Researcher: The target is bacterial 50S ribosomal protein L11 methyltransferase, which adds methyl groups to a ribosomal protein. What is the site like?

Modeller: It is built mostly from loops and helices, mixing aromatic side chains and prolines with many acidic residues and some arginines. Every structure and outcome here comes from computer prediction, with no assay behind it.

Researcher: The target sequence is: MSPASADPAAFIRLHTAPAPVPLCPDIRLWQATEITPIWHATEDWLQKNGVPPPFWAFPWAGGQAVARLITDDPALVAGKRVMDFAAGSGLIAIAAMKAGAASVTAVEIDPFAITATGLNADLNGVAITGLTQDIIGQPLSGIDILLAGDVCYERSFAEAALAWFRVLARSGITVLVGDPGRAYLPSQGLDKVATYNVPTTLELEDRAVRVTDVWRVPAG

The starting design, a 68-residue minibinder with three helices, is: MAEELRRRLERALRVNPGMIGDALYLLMRFFTRFIYRASPEQREELIRVFLEAMEELKRMAEEKRRRR

A model of the two together, with the target as the first chain:
């Protein structure tokens, strides 16, 4: 473990800047404003420090759609105990707290992302519990609703996560997933609850918007 | 480990040649899962594979921009 990896907050403040989230402009996150500088910083930092790439520095479309749905319909989370699974930046968790959630736990396997979630929570004046853990397959006590964005990016992960989400739904937990049509989103077995045109923030995209759905995982 | 990461990255680039943002997201998320499981010896090769993939994505992005 290198000395530089001991100060992830300094990296975040140096290489990102607070900016509003396009679909949720009342929420600000520490974001990369352009892809090229963050690629260079990632290469240097990764080679010298072994720190994973900053996926949390971009407000991906699935997370934005879920956060916007919560903003538009606070009753989904008001007074509830919420989990933001694979939280990345913590965008969904922040939206849930702003909408009146009783508590939010943001879960990530990357402790650097949990640090970013904390800085983002501070930026928006909310308190969020961070948990660095791989929790797929575990029963969840004390959670009323699980929210996730952009989890269907890789086959084995998506299959494991969705199987787990179905178990949670059968146990009485509401499960919502935001996804812009990633490669491993199932073609059936999910109930669409909202659709948004998410503005693209990466110079790598071909179109100005990404059509992004929020899905409910049915109890059966 | 590094060989599995390389195969997955190559697949992502083949499956999504025009969807560079999706490939980037997959690369960042998937690499993160590997790097936290890697031994010190495995980390160097994983980093090399990741950086090669990132350079390829940069090249593809630059080419796409020129065609506009």
């Amino acid at each position: 473990m290198s000395p530089a990896s001991a100060d992830p907050a300094a990296f975040i403040r140096l290489h990102t800047a607070p900016a509003p989230v396009p679909l949720c402009p009342d929420i600000r996150l520490w974001q990369a404003t352009e892809i090229t500088p963050i690629w260079h910083a990632t290469e240097d930092w990764l080679q010298k420090n072994g720190v994973p790439p900053p996926f949390w520095a971009f407000p991906w479309a699935g997370g934005q759609a879920v956060a916007r749905l919560i903003t538009d319909d606070p009753a989904l989370v008001a007074g509830k105990r919420v989990m933001d699974f694979a939280a990345g930046s913590g965008l969904i968790a922040i939206a849930a707290m702003k909408a009146g959630a009783a508590s939010v736990t943001a879960v990530e396997i990357d402790p650097f992302a949990i640090t970013a979630t904390g800085l983002n929570a501070d930026l928006n004046g909310v308190a969020i519990t961070g948990l660095t853990q791989d929790i797929i397959g575990q029963p969840l006590s004390g959670i009323d609703i699980l929210l996730a964005g952009d989890v269907c990016y890789e086959r084995s992960f998506a299959e494991a996560a969705l199987a787990w989400f179905r178990v949670l739904a059968r146990s009485g937990i509401t499960v919502l997933v935001g996804d812009p049509g990633r490669a491993y989103l199932p073609s059936q077995g999910l109930d669409k609850v909202a659709t948004y045109n998410v503005p693209t923030t990466l110079e790598l995209e071909d179109r100005a918007v990404r059509v992004t759905d929020v899905w409910r995982v049915p109890a059966g | 480990m590094a060989e599995e990461l390389r195969r997955r990255l190559e697949r992502a680039l083949r499956v999504n040649p025009g969807m560079i943002g999706d490939a980037l997201y997959l690369l960042m998320r998937f690499f993160t899962r590997f790097i936290y499981r890697a031994s010190p010896e495995q980390r160097e090769e994983l980093i090399r594979v990741f950086l090669e993939a990132m350079e390829e994505l940069k090249r593809m992005a630059e080419e796409k921009r020129r065609r506009r």

Taking that as the parent sequence, what does Tyr25Trp/Glu55Gly do, in binder helices 2 and 3?

Modeller: The mutant ranks lower. Binder Tyr25 lies against target Trp60, Asp150, Tyr153 and Arg182, hydrogen bonding to the Asp150 backbone. Tryptophan keeps those neighbours without the bond, and nearby binder residues lose contacts, so it may be too bulky. Gly55 removes a negative charge near target Glu43 but could destabilize its helix. Either substitution could be responsible.

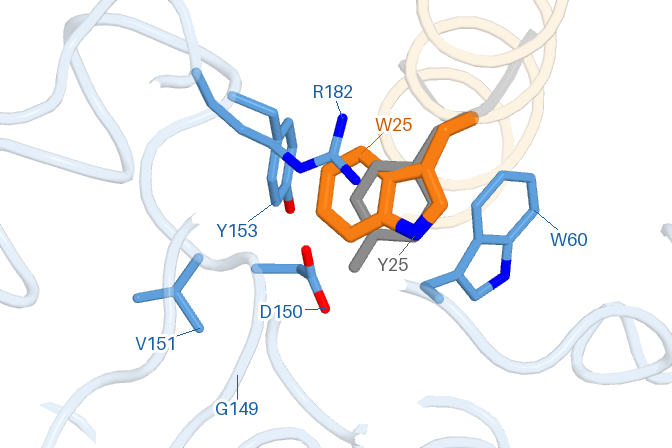
Tyr25Trp beside target Trp60, Asp150, Tyr153 and Arg182, with the old side chain gray, the new one orange and target residues blue. In every panel, a dashed line is a polar contact in that particular model; only those that persist from model to model count as bonds in the text.

Researcher: What about Asp22Leu/Phe30Met, both in helix 2?

Modeller: That is a large predicted loss. Binder Asp22 forms salt bridges with target Arg182 and Arg210, while Phe30 rests on target Glu154. The mutant cannot be placed reliably, so its contacts are unknown. Leucine's inability to pair with arginines is a plausible cause, but its effect is not isolated.

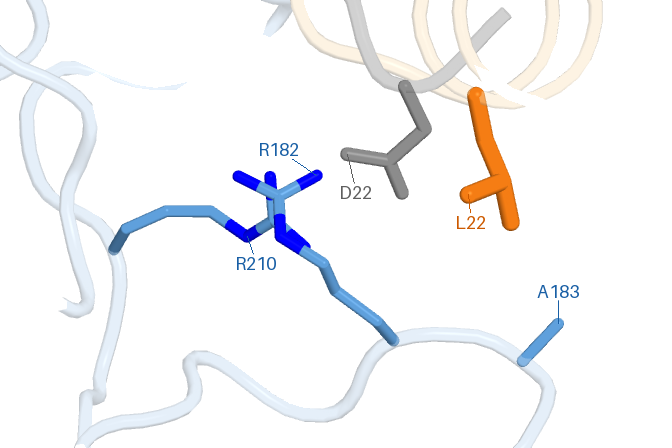
Asp22Leu laid onto the parent's pose, near target Arg182, Ala183 and Arg210.

Researcher: And Ile35Trp, further along binder helix 2?

Modeller: It is predicted to improve binding and becomes the parent sequence. The isoleucine contacts only target Pro52, whereas tryptophan also reaches Leu46 and Gly50. A longer side chain may suit this spot, though the added contacts need not be the reason.

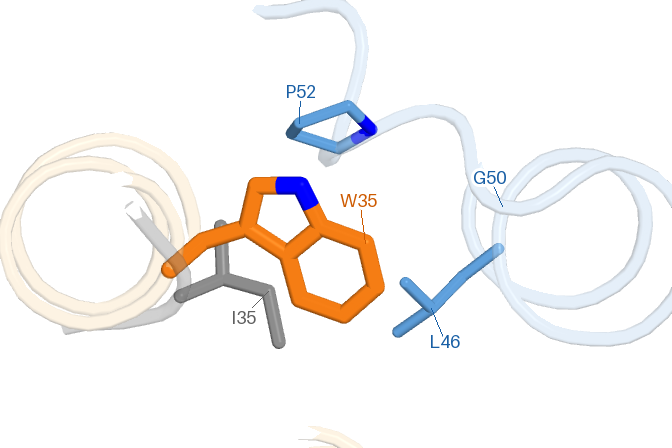
Ile35Trp beside target Leu46, Gly50 and Pro52.

Researcher: How does Tyr25Gln/Arg33Tyr fare, on the same helix?

Modeller: It is expected to hurt and is dropped. Gln25 touches target Phe58 and Trp60 but gives up the tyrosine's contacts with Asp150, Tyr153 and Arg182. Tyr33 keeps target Phe157 and meets Glu154, losing the arginine's contact with Ile109 and salt bridge to Asp134. Removing the ring at binder position 25 may be costly, although the two effects are entangled.

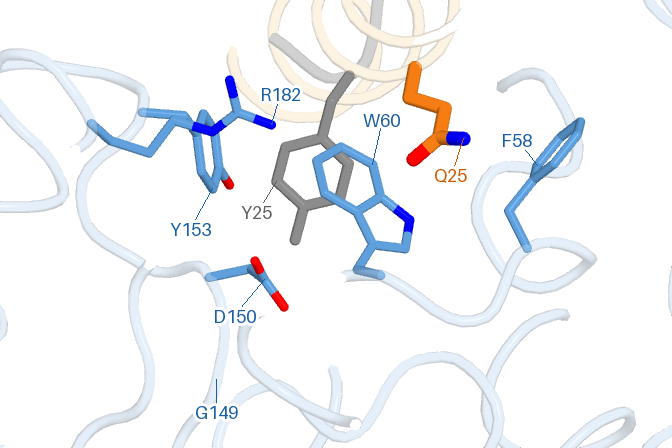
Tyr25Gln among target Phe58, Trp60, Asp150, Tyr153 and Arg182.

Researcher: What comes of Arg8Lys/Leu26Ala, in helices 1 and 2?

Modeller: A predicted gain, and both substitutions enter the parent sequence. Lys8 retains the salt bridge to target Glu154 but loses a hydrogen bond to Ser156. Ala26 only grazes target Tyr153, where leucine lay against Tyr153 and Glu154. Binder Phe30 now reaches Tyr153, and binder Met19 reaches target Arg210. Less bulk may let neighbours settle, but neither substitution can take sole credit.

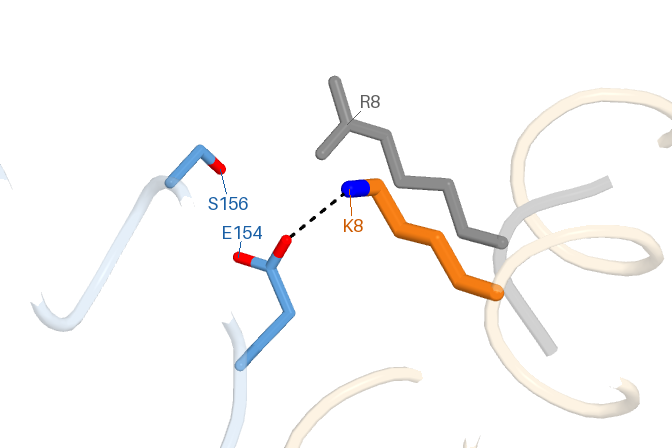
Arg8Lys near target Glu154 and Ser156.

Researcher: What does reversing a helix 1 charge with Arg11Glu do?

Modeller: The ranking hardly moves, so Arg11 stays. The arginine only brushes target Tyr184, while glutamate hydrogen bonds to it. That bond and some added packing elsewhere bring no clear benefit.

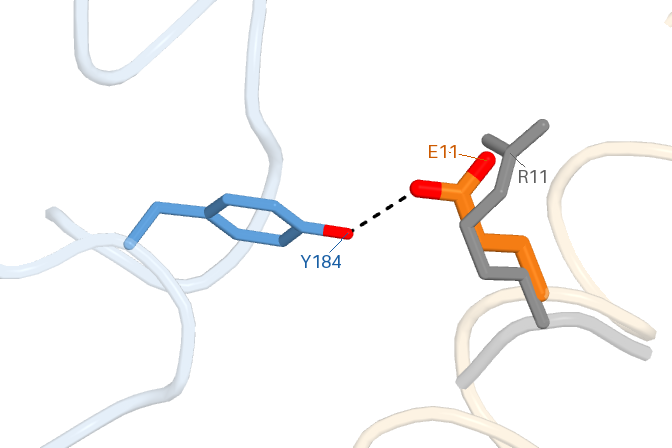
Arg11Glu beside target Tyr184.

Researcher: And Phe30Ile, in helix 2?

Modeller: This mutant ranks higher and is the new parent sequence. Both side chains lie against target Tyr153 and Glu154, so the local contacts do not explain it. Binder Lys8 and Trp35 gain packing against target Glu154 and Leu46, respectively; perhaps removing the bulky ring eases the overall fit.

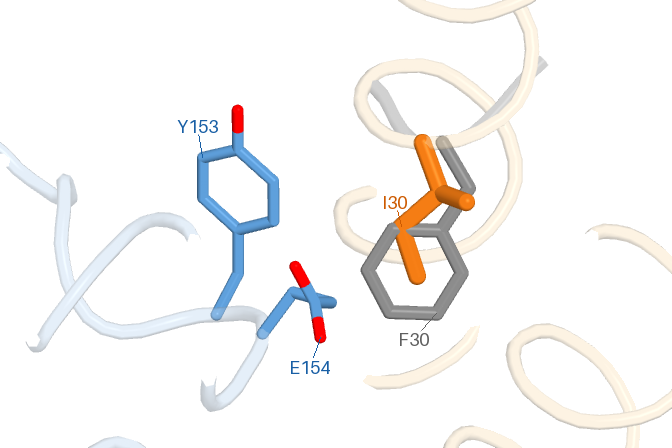
Phe30Ile against target Tyr153 and Glu154.

Researcher: How about Met28Trp, in the middle of that helix?

Modeller: It ranks about the same and is not kept. Methionine already covers target Pro53, Pro54, Phe55 and Trp60. Tryptophan adds target Ile35 and Phe58, but methionine seems sufficient for this nonpolar patch.

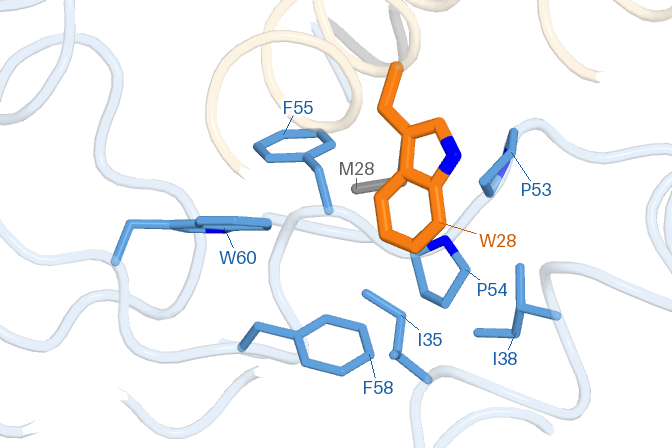
Met28Trp among target Ile35, Pro53, Pro54, Phe55, Phe58 and Trp60.

Researcher: What happens with Arg33Glu, a charge reversal in helix 2?

Modeller: Predicted binding is essentially unchanged, and Arg33 remains. In this parent, the arginine contacts target Ile109 and Phe157, hydrogen bonds to Tyr153 and pairs with Glu154. Glutamate keeps only Ile109. The contacts do not explain why that costs so little.

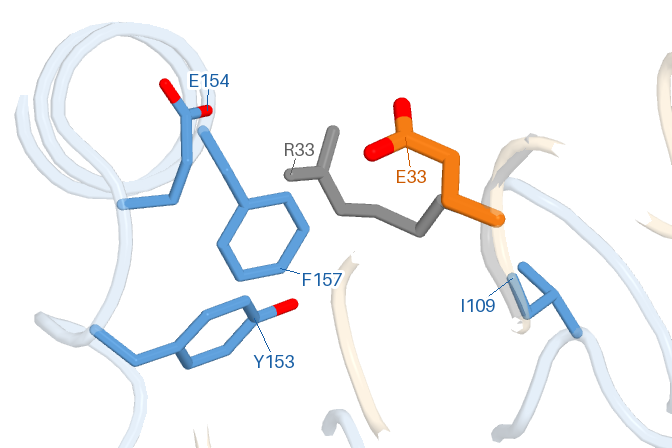
Arg33Glu near target Ile109, Tyr153, Glu154 and Phe157.

Researcher: And Thr32Val/Lys64Arg, in helices 2 and 3?

Modeller: The pair is neutral and is left behind. Valine, shaped much like threonine, keeps target Phe55 and Asp110 but loses Pro52. Arg64 preserves the salt bridge to target Asp206 while dropping a hydrogen bond to the Leu204 backbone. Conserving shape and charge may be enough here.

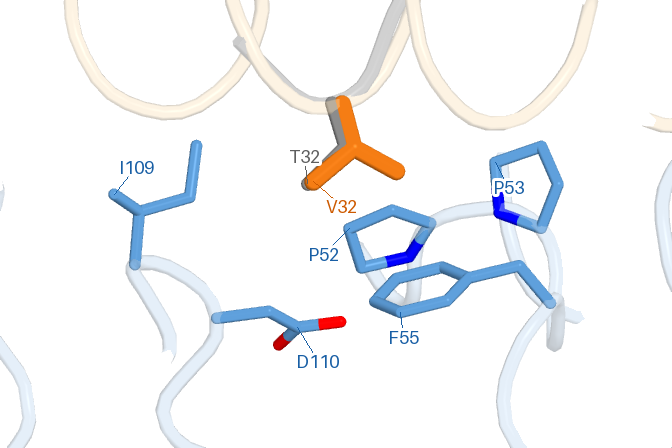
Thr32Val beside target Pro52, Phe55 and Asp110.

Researcher: Where does Ile30Ser/Ala61Gln rank, on those same helices?

Modeller: About level with the parent sequence, which stands. Serine largely withdraws from target Tyr153 and Glu154, while Gln61 rests on target Trp39, which alanine scarcely reaches. The effects could cancel, or binder position 30 may not need much packing.

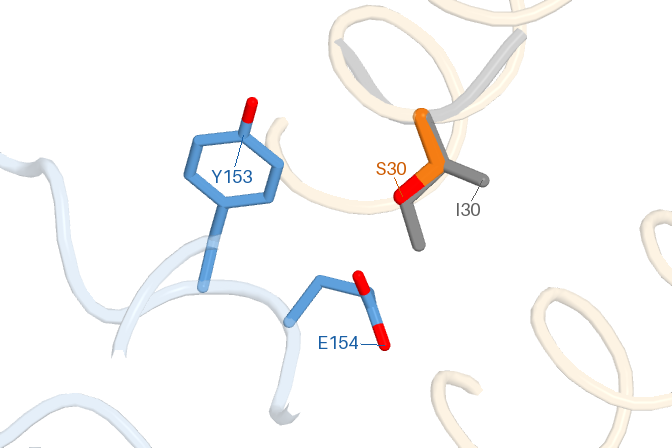
Ile30Ser near target Tyr153 and Glu154.

Researcher: What about Lys58Arg, in helix 3?

Modeller: It is expected neither to help nor to hurt, so Lys58 stays. Both residues lie along target Trp39 and form a salt bridge with Glu43, as suits a long side chain with a positive tip.

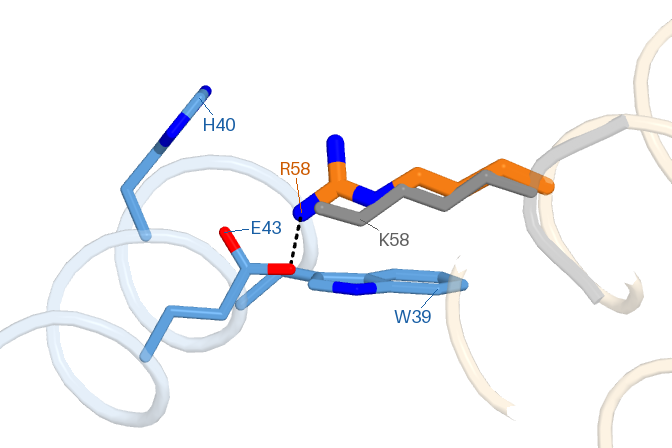
Lys58Arg beside target Trp39, His40 and Glu43.

Researcher: And Ile47Leu/Arg68Tyr, in helix 3 and at the binder's tail?

Modeller: There is no clear predicted change, and neither is retained. Leucine takes over isoleucine's contact with target Leu46. Tyr68 loses the arginine's hydrogen bond to the target Glu203 backbone and finds no lasting partner, suggesting that the tail contributes little.

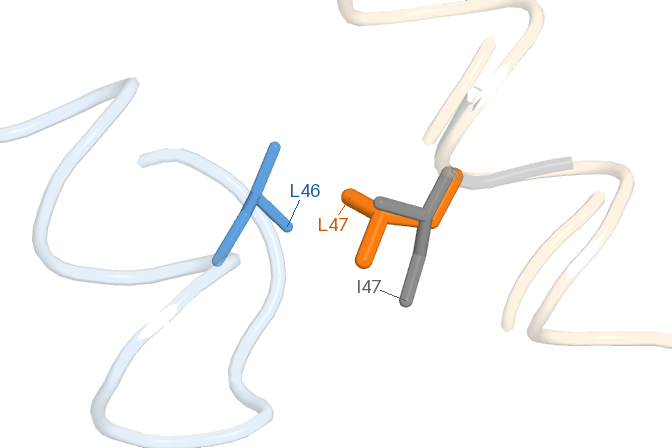
Ile47Leu against target Leu46.

Researcher: How does Gly21Leu/Arg65Val compare, in helices 2 and 3?

Modeller: It roughly ties, leaving the parent sequence in place. The Gly21 backbone hydrogen bonds to target Glu205; leucine instead packs against target Ile35 and Glu205. Val65 loses the arginine's contact with target Leu204. These changes may offset each other, or each may be minor.

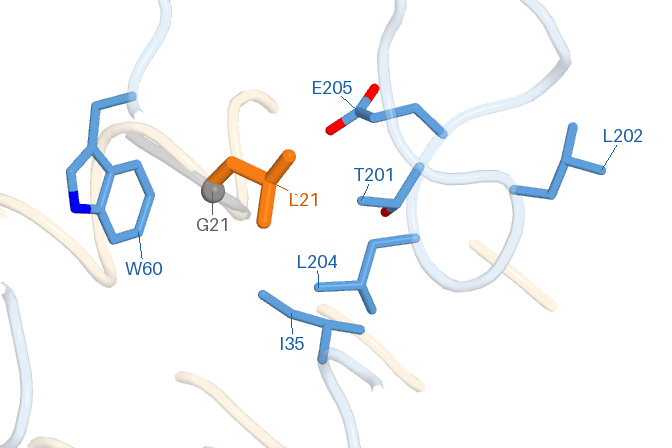
Gly21Leu near target Ile35, Trp60, Leu204 and Glu205.

Researcher: What does Tyr25Phe do, removing a hydroxyl in helix 2?

Modeller: It makes little predicted difference, and Tyr25 is kept. Phenylalanine loses the hydrogen bond to the target Asp150 backbone but still sits against Trp60, Asp150, Tyr153 and Arg182. Alongside the lower-ranked tryptophan and glutamine mutants, this suggests that ring fit matters more than the bond, though both of those carry a second substitution.

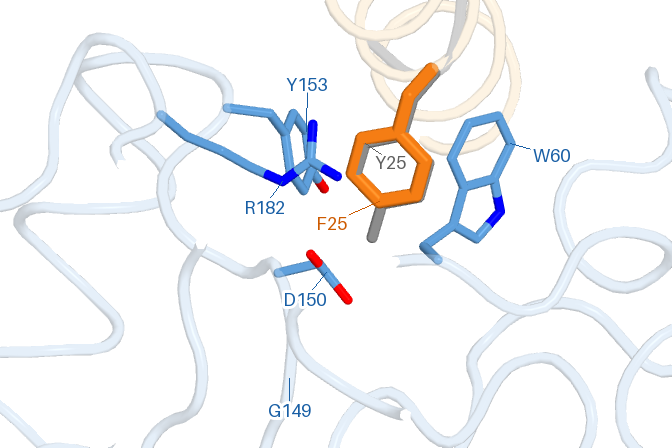
Tyr25Phe among target Trp60, Asp150, Tyr153 and Arg182.

Researcher: And Leu24Ala/Arg33Lys, also in helix 2?

Modeller: The mutant ranks alongside the parent sequence and does not replace it. Leu24 only skims target Ile35, Ile38 and Trp39, so alanine has little contact to lose. Lys33 keeps target Ile109, Phe157 and the hydrogen bond to Tyr153. It lacks the Glu154 salt bridge, which again looks dispensable at this position.

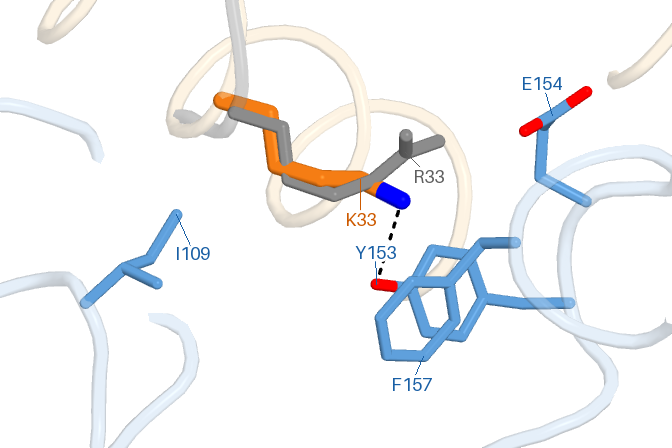
Arg33Lys near target Ile109, Tyr153, Glu154 and Phe157.

Researcher: What is the effect of Arg65Met, in helix 3?

Modeller: The prediction is neutral, so Arg65 remains. Arginine leans on target Leu204, whereas methionine merely grazes Glu203. As with the valine mutant, the Leu204 contact appears optional here.

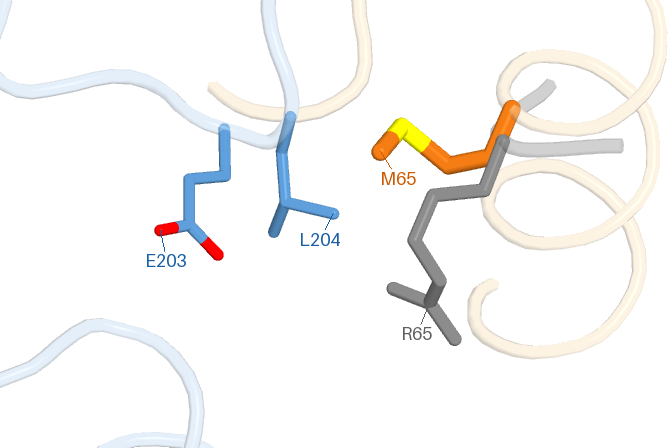
Arg65Met beside target Glu203 and Leu204.

Researcher: How about Trp35Arg, in binder helix 2?

Modeller: It ranks about equal, and Trp35 stays. Arginine keeps target Pro52 but loses Leu46 and Gly50. Those extra contacts therefore seem insufficient to explain tryptophan's advantage over isoleucine. Length, or the absence of isoleucine's branching next to the helix backbone, may matter more.

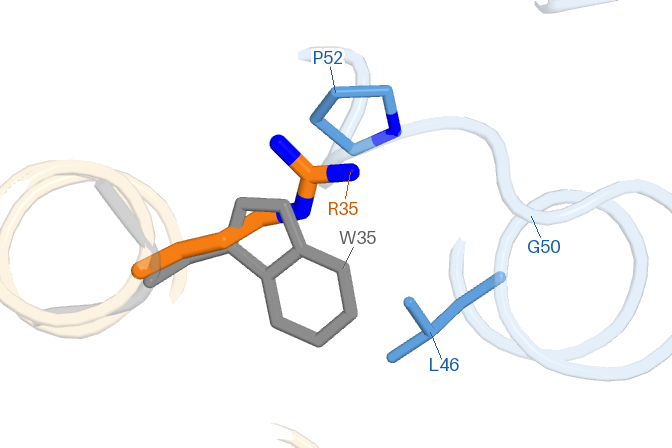
Trp35Arg near target Leu46, Gly50 and Pro52.

Researcher: Which design ranks highest overall?

Modeller: The one carrying Arg8Lys/Leu26Ala/Phe30Ile/Ile35Trp, which ranks far above the start and has a confidently predicted interface. Its sequence is: MAEELRRKLERALRVNPGMIGDALYALMRIFTRFWYRASPEQREELIRVFLEAMEELKRMAEEKRRRR

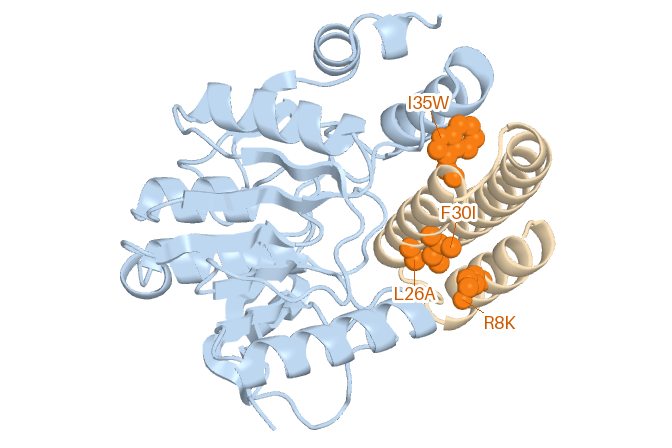
The whole final complex, with the target pale blue, the binder pale orange and side chains that differ from the start as orange spheres.

Researcher: So what does this target want from a binder?

Modeller: The predictions favor an interface centred on binder helix 2. They point to tyrosine or phenylalanine at position 25, against target Trp60 and Tyr153, and probably an acidic residue at 22, facing target Arg182 and Arg210. Methionine or tryptophan at 28 covers the patch around target Phe55, and a long side chain at 35 suits target Pro52. Isoleucine is preferred to phenylalanine at 30, and alanine at 26 is favored together with lysine at 8.

In the modelled complex, binder Arg29 pairs with target Glu108, binder Tyr36 hydrogen bonds to target Asp110, and binder Phe31 and Phe50 cover target Leu46 and Pro53, but no mutant tests them. Binder positions 33 and 65 tolerate varied chemistry, and extra contacts alone do not ensure a predicted gain. The substitutions to avoid, with the caution that each comes from a double mutant, are leucine at 22, tryptophan or glutamine at 25, and possibly glycine within helix 3.